# Fitting a minibinder to a PilZ domain-containing protein

The binder covers a patch of strands, proline-bearing loops and the charged edge of a helix on its target, a PilZ domain-containing protein from Rhodospirillales.

Target sequence: MSPQADTDLSSNDRRRDRRIDAPMTVVIGNTPYAIGDWSLGGARIVDYVGTLTPGDVAQLRVLVPTAGPGALFRTEGRVQRVDPDSGSLGLEFEELDTVAFATLNRYFRERLFRGHA

Starting binder, 94 residues: PSEEDKKKVKEIIDYFNKLLDKKEKEFKNYFSDKLAKNSAKFMKKQVKKYGNFYLEEGYSPTNLAKFLGQIVDLVHDADKEDYKKKLKRKGLIN

Predicted structure:
Amino acid sequence: MSPQADTDLSSNDRRRDRRIDAPMTVVIGNTPYAIGDWSLGGARIVDYVGTLTPGDVAQLRVLVPTAGPGALFRTEGRVQRVDPDSGSLGLEFEELDTVAFATLNRYFRERLFRGHA
Amino acid sequence: PSEEDKKKVKEIIDYFNKLLDKKEKEFKNYFSDKLAKNSAKFMKKQVKKYGNFYLEEGYSPTNLAKFLGQIVDLVHDADKEDYKKKLKRKGLIN
Repeated sequence: MSPQADTDLSSNDRRRDRRIDAPMTVVIGNTPYAIGDWSLGGARIVDYVGTLTPGDVAQLRVLVPTAGPGALFRTEGRVQRVDPDSGSLGLEFEELDTVAFATLNRYFRERLFRGHA
Repeated sequence: PSEEDKKKVKEIIDYFNKLLDKKEKEFKNYFSDKLAKNSAKFMKKQVKKYGNFYLEEGYSPTNLAKFLGQIVDLVHDADKEDYKKKLKRKGLIN
């Protein structure tokens, strides 16, 4: 057992360690949701109203602002947790295809570096 | 951001809010009154949030309008093919 494992390559730590609060919209069915914060591994929906429960997989359409007209990608998100008191729903992105990852990673890097420039 | 960009963003926000008011009435034909109200209310919050974001980033107001149009399209695209035909008729897509 390595005491350095907590600082290295945990997928949970990666999702939580790099949280971005720049605006992003996720549409599930016909309902758009604001994202409270997100990472390359997932997103936290605020004001969720619905029937999803942990373990469910939802089809996500994700809209990301760009300097142009924006970018849309589709992916699946697995529900990790639901907090009905706050209306918060935590999603883990399933495997992002190449276009989806490139879109999200570019926005992620833009937000990280803009905050440090 | 310039005063002209702030003015254009406000006009875009006002336009999309009026569009959402009209669409809320149409949504009541498809969904419960509660879902139609919540959908319109949420979308108005998103329109404002993106307006502020575009001003802060220096992105063009024209691209804000295009971006917001995509969100509206997704909200209406329940079984896709019928909504694509409607968007074609409005000249928003080919």

The binder's second helix lies across target P23, P32 and P65, while its third covers target V27, L63 and the loop around P69. Swaps always refer to the binder, and each design modifies the best design so far. All structures and outcomes here are computed, and none has been tested experimentally.

## Design 1

What does E56D/E57Q/Y59I do to the starting binder?

Result: It is computed to be about neutral, so the start stays. Q57 trades salt bridges to target R111 and R114 for a hydrogen bond to R111, suggesting those bridges are dispensable. Loop residue I59 keeps target A67 but loses T66, and position 56 remains outside the interface.

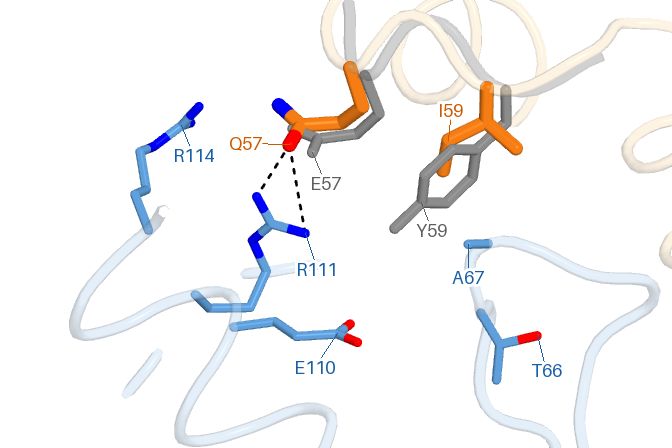
Y59I and E57Q near target T66, A67, R111 and R114, with old side chains gray, new ones orange and target residues blue. The close-ups each come from a single predicted structure, whose polar contacts are dashed; the discussion ignores those that don't recur across predictions.

## Design 2

How does Q46K/Q70Y/D77E fare?

Result: These swaps are computed to be strongly unfavorable. K46 preserves contacts with target T25 and A34, and position 77 makes none. The likelier cause is Y70, which loses glutamine's hydrogen bond to the target P69 backbone and only grazes L63.

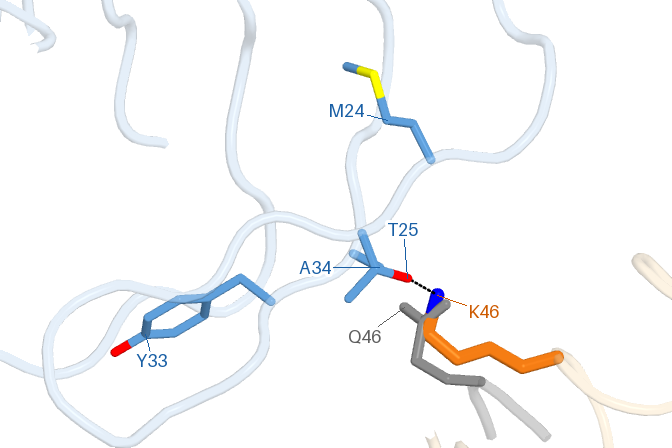
Q46K beside target T25 and A34.

## Design 3

What happens with Q46S/I71W/V75E?

Result: The computed effect is very unfavorable, with no reliable placement of the binder. I71 and V75 lay against target L63 and P32, where bulk and charge may fit poorly. Serine may also fall short of target T25, Q46's hydrogen-bond partner.

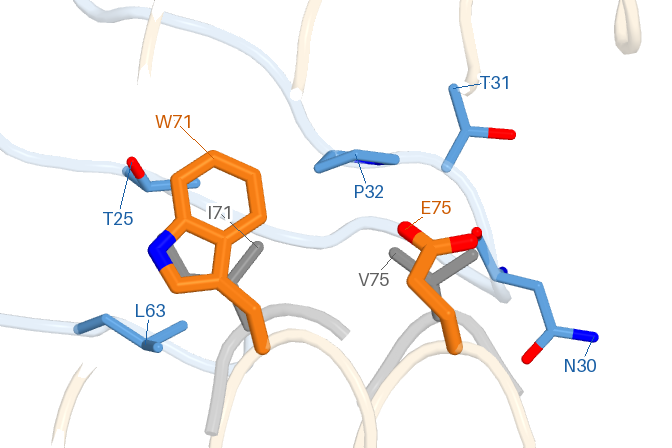
I71W and V75E near target L63 and P32.

## Design 4

Where does Y59S/N63L/L74F lead?

Result: It is computed to be highly unfavorable, leaving the complex uncertain. Leucine cannot reproduce N63's hydrogen bond to the target A67 backbone, and serine offers that loop less surface than Y59. Phenylalanine may crowd L74's site among target V27, R61 and L72.

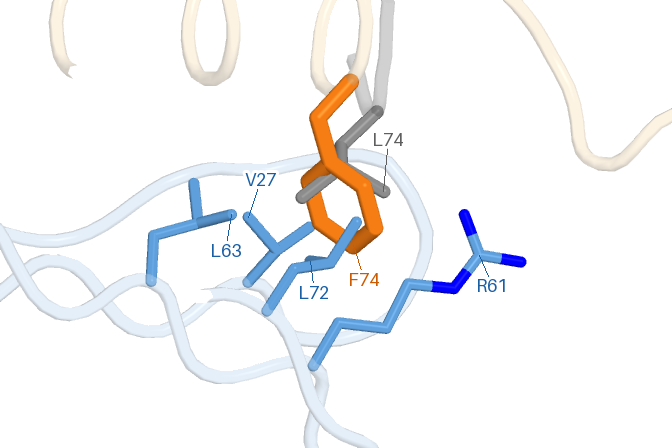
L74F among target V27, R61 and L72.

## Design 5

What follows from I71D/L74Q/V75S, all in the third helix?

Result: The trio is computed to be strongly unfavorable, and no dependable binding mode emerges. Polar side chains replace a nonpolar cluster that covered target V27, P32, L63 and L72, probably removing hydrophobic packing.

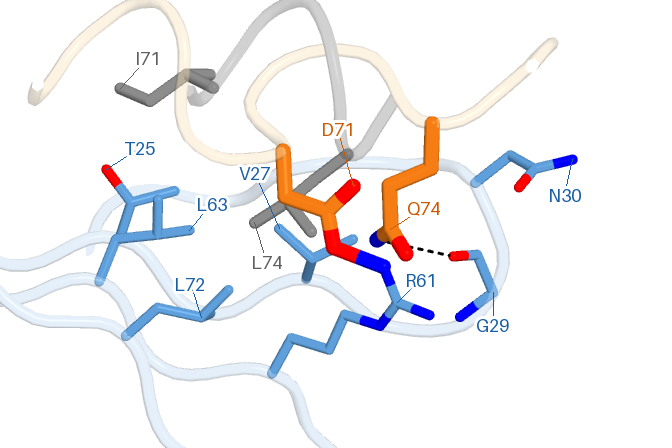
L74Q and I71D near target V27, L63 and L72.

## Design 6

How does Q46K/Y54I/L74W compare?

Result: Computed to be very unfavorable, it has no trustworthy docking position. Isoleucine removes the ring that rested on target P65, and tryptophan may be too large beside target V27 and L72. Neither effect can be separated from that of Q46K.

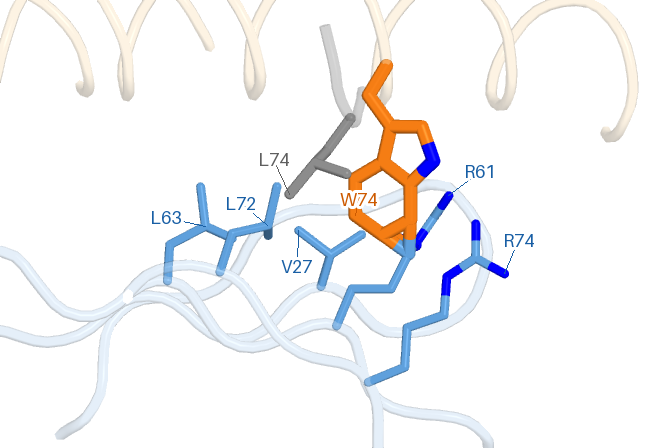
L74W beside target V27, R61 and L72.

## Design 7

What about S39Y/F53D/Y54N in the second helix?

Result: This set is computed to be sharply unfavorable, with the binder's placement unresolved. S39 had no lasting contact, but F53 spanned target P23, P65, Y107 and R111, and Y54 also met P65. Losing both rings plausibly strips away packing against the prolines.

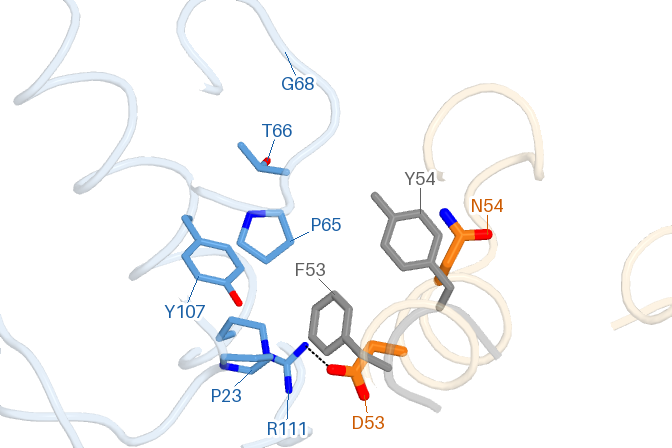
F53D and Y54N near target P23, P65 and Y107.

## Design 8

What is the effect of Y59M/L74Y/V75H?

Result: It is computed to be strongly unfavorable. Y74 exchanges target L72 for L63, M59 loses target T66, and H75 still meets target P32. Binder Q70 loses a hydrogen bond while Y50 gains one. These modest changes do not fully explain so large a drop.

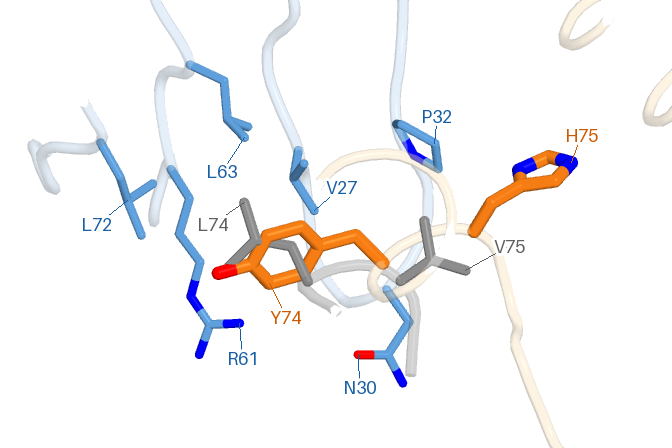
L74Y and V75H near target V27, P32, L63 and L72.

## Design 9

How does the binder respond to S39I/E57R/E81K?

Result: The combination is computed to be favorable and becomes the best design so far. R57 forms a salt bridge with target E110, hydrogen-bonds to the P65 backbone and leans on Y107, though it approaches the positive R111. The binder shifts, giving Y59 more contact with the target loop while Q46 and K49 lose contacts. Neither I39 nor K81 steadily touches the target, so R57 is a plausible but unproven contributor.

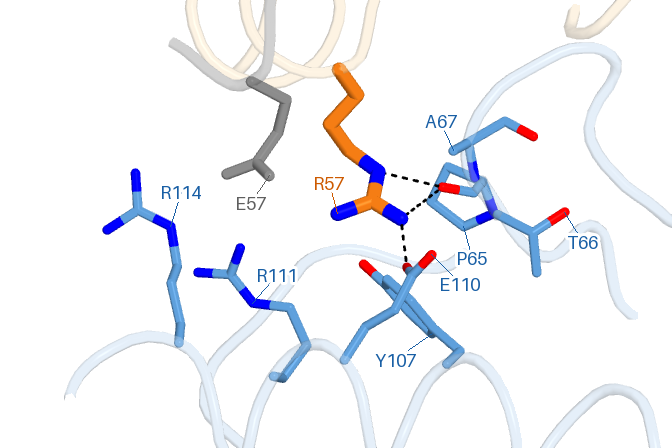
E57R among target P65, Y107, E110 and R111.

## Design 10

With those swaps carried forward, what does Q46A/R57G/F67R do?

Result: The change is computed to be highly unfavorable, and the binder cannot be placed reliably. Q46 had little contact left, but glycine erases R57's side chain. F67R puts a charge where a ring lay on nonpolar target L63, V64 and P65, probably a poor match.

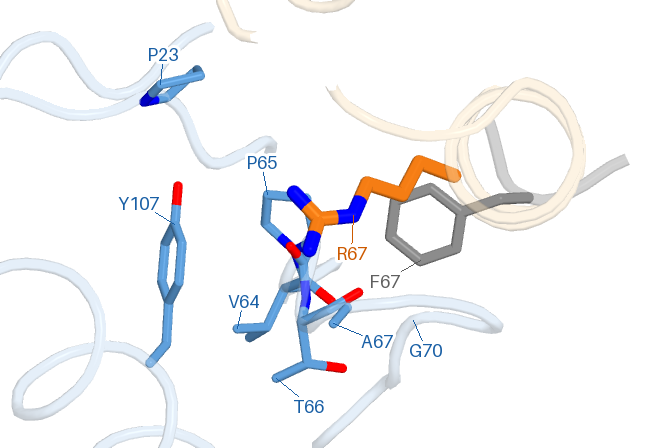
F67R near target V64, P65 and G70, with the variant overlaid on the earlier design's pose.

## Design 11

What comes of L35I/F53E/A78L?

Result: The computed outcome is very unfavorable, without a convincing complex. L35 and A78 both touched target N30, and their replacements may fit differently. As in design 7, an acid replaces F53, likely a poor partner for target P23 and P65.

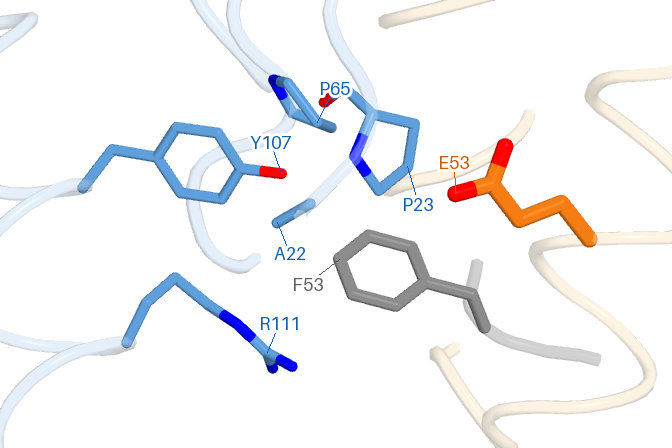
F53E near target P23, P65 and Y107, with the variant superimposed on the earlier design's pose.

## Design 12

How does N17S/L35K/Q70K turn out?

Result: It is computed to make little difference and is not kept. As the binder shifts, position 35 moves from target N30 to V49, and position 70 from target L63 to P69. S17 stays clear. Flexible lysines may simply exchange one peripheral contact for another.

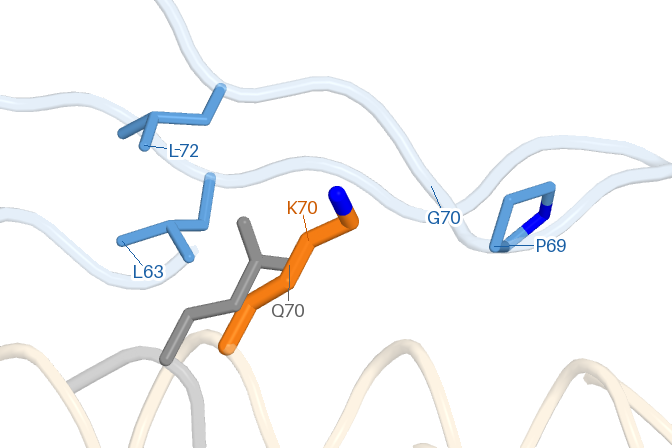
Q70K beside target L63 and P69.

## Design 13

What do you expect from R57M/F67L/V75H?

Result: Together they are computed to be strongly unfavorable. L67 retains target L63 and P65 but loses V64 and G70, suggesting that leucine is too small here. M57 gives up the bridge to target E110, and new contacts, including H75's hydrogen bond to the target N30 backbone, apparently cannot compensate.

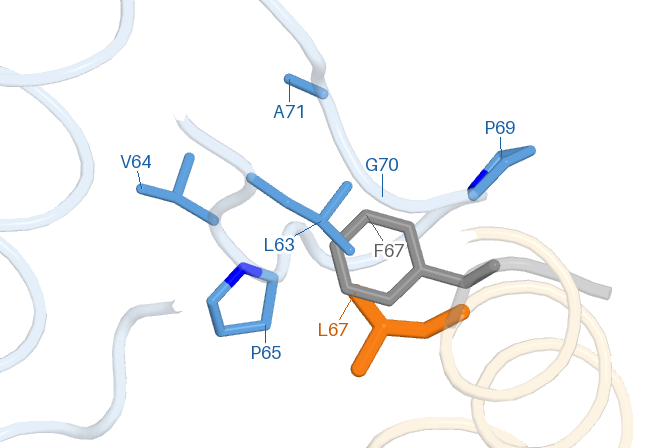
F67L against target L63, V64, P65 and G70.

## Design 14

Where does Q46V/F67W/A78E land?

Result: It is computed to be very unfavorable, and its binding geometry is uncertain. Tryptophan may overfill F67's site on the target loop, although glutamate near target N30 or a helix-disfavoring valine could also matter.

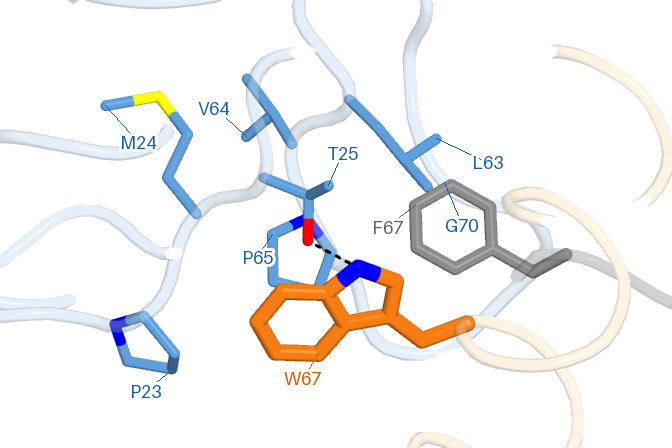
F67W near target L63, V64 and P65.

## Design 15

What changes with F53V/Y59L/A78Y?

Result: These swaps are computed to be highly unfavorable. In a shifted pose, V53 reaches only target P23, L59 lacks tyrosine's hydrogen bonds to the target T66 and G70 backbone, and Y78 loses target N30. Hydrophobicity alone seems not to replace the original rings' reach.

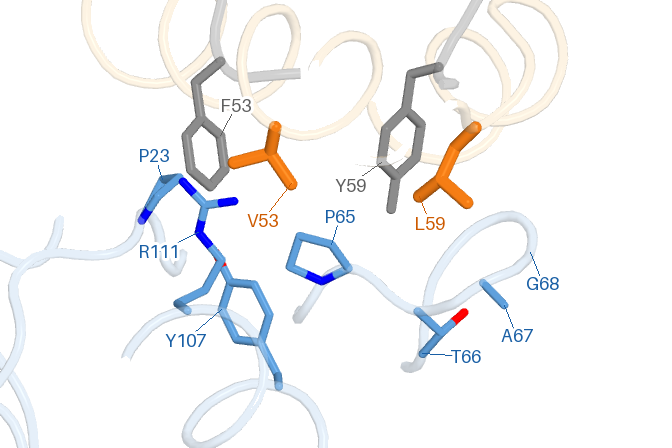
F53V and Y59L near target P23, P65, T66 and Y107.

## Design 16

How does F31I/D79I/K81E fare?

Result: The set is computed to be strongly favorable, making it the best design so far. The restored E81 forms a salt bridge with target R61, which lysine would tend to repel. Yet E81 lacked this bridge at the start, so the isoleucines may help reposition the binder, though they only brush target N30. Binder Y50 regains hydrogen bonds to target T25 and I39 meets target P32, while R57 leaves target P65 and Y107.

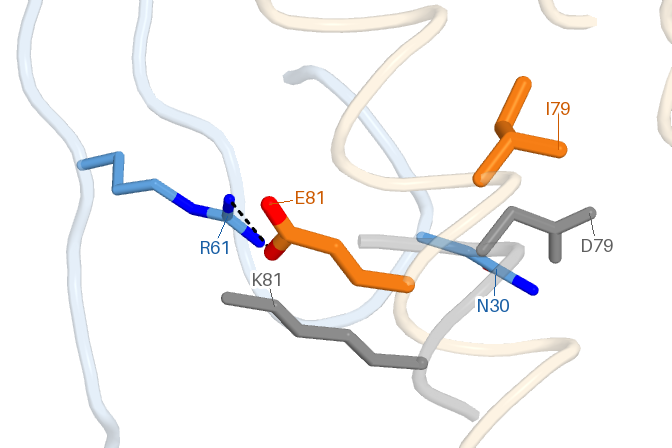
K81E and D79I near target R61 and N30, with the old binder overlaid on the new pose.

## Design 17

Building on that design, what does M43R/F67G/I79Q do?

Result: It is computed to be sharply unfavorable. G67 loses all of phenylalanine's target contacts and may loosen the helix, and E81's bridge to target R61 disappears. Positions 43 and 79 had only slight contact to lose, making F67G the likeliest cause.

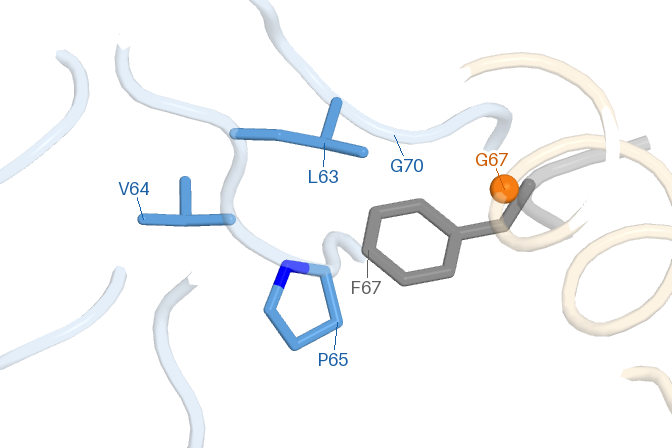
F67G beside target L63, V64, P65 and G70.

## What this target wants

Design 16 is the best overall, computed to be far more favorable than the start, from which it differs by F31I/S39I/E57R/D79I.

Final sequence: PSEEDKKKVKEIIDYFNKLLDKKEKEFKNYISDKLAKNIAKFMKKQVKKYGNFYLERGYSPTNLAKFLGQIVDLVHDAIKEDYKKKLKRKGLIN

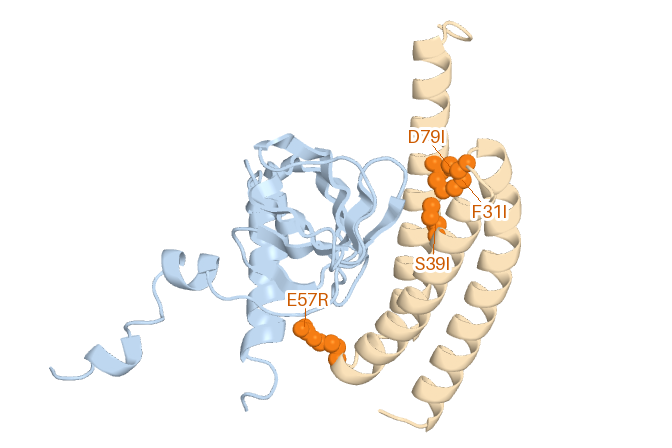
The final complex, with the target pale blue, the binder pale orange and side chains that differ from the start as orange spheres.

The predictions favor an aromatic center: binder F53 across target P23, P65 and Y107, and binder F67 against target L63, V64, P65 and G70. Binder F42, Y50 and Y54 add rings against the target's prolines, though F42 and Y50 were never varied. Moderate aliphatic side chains at binder I71, L74 and V75 suit the neighboring strands.

Around this center, the favored design hydrogen-bonds to target T25 through Q46 and Y50, and to the target loop backbone through N63 and Q70. Charges pair at the edges, binder R57 with target E110 and binder E81 with target R61.

Because swaps always come in groups, single-position lessons remain inferences. Still, the predictions argue against replacing binder F53 or F67, enlarging L74, or making the cluster at 71, 74 and 75 polar.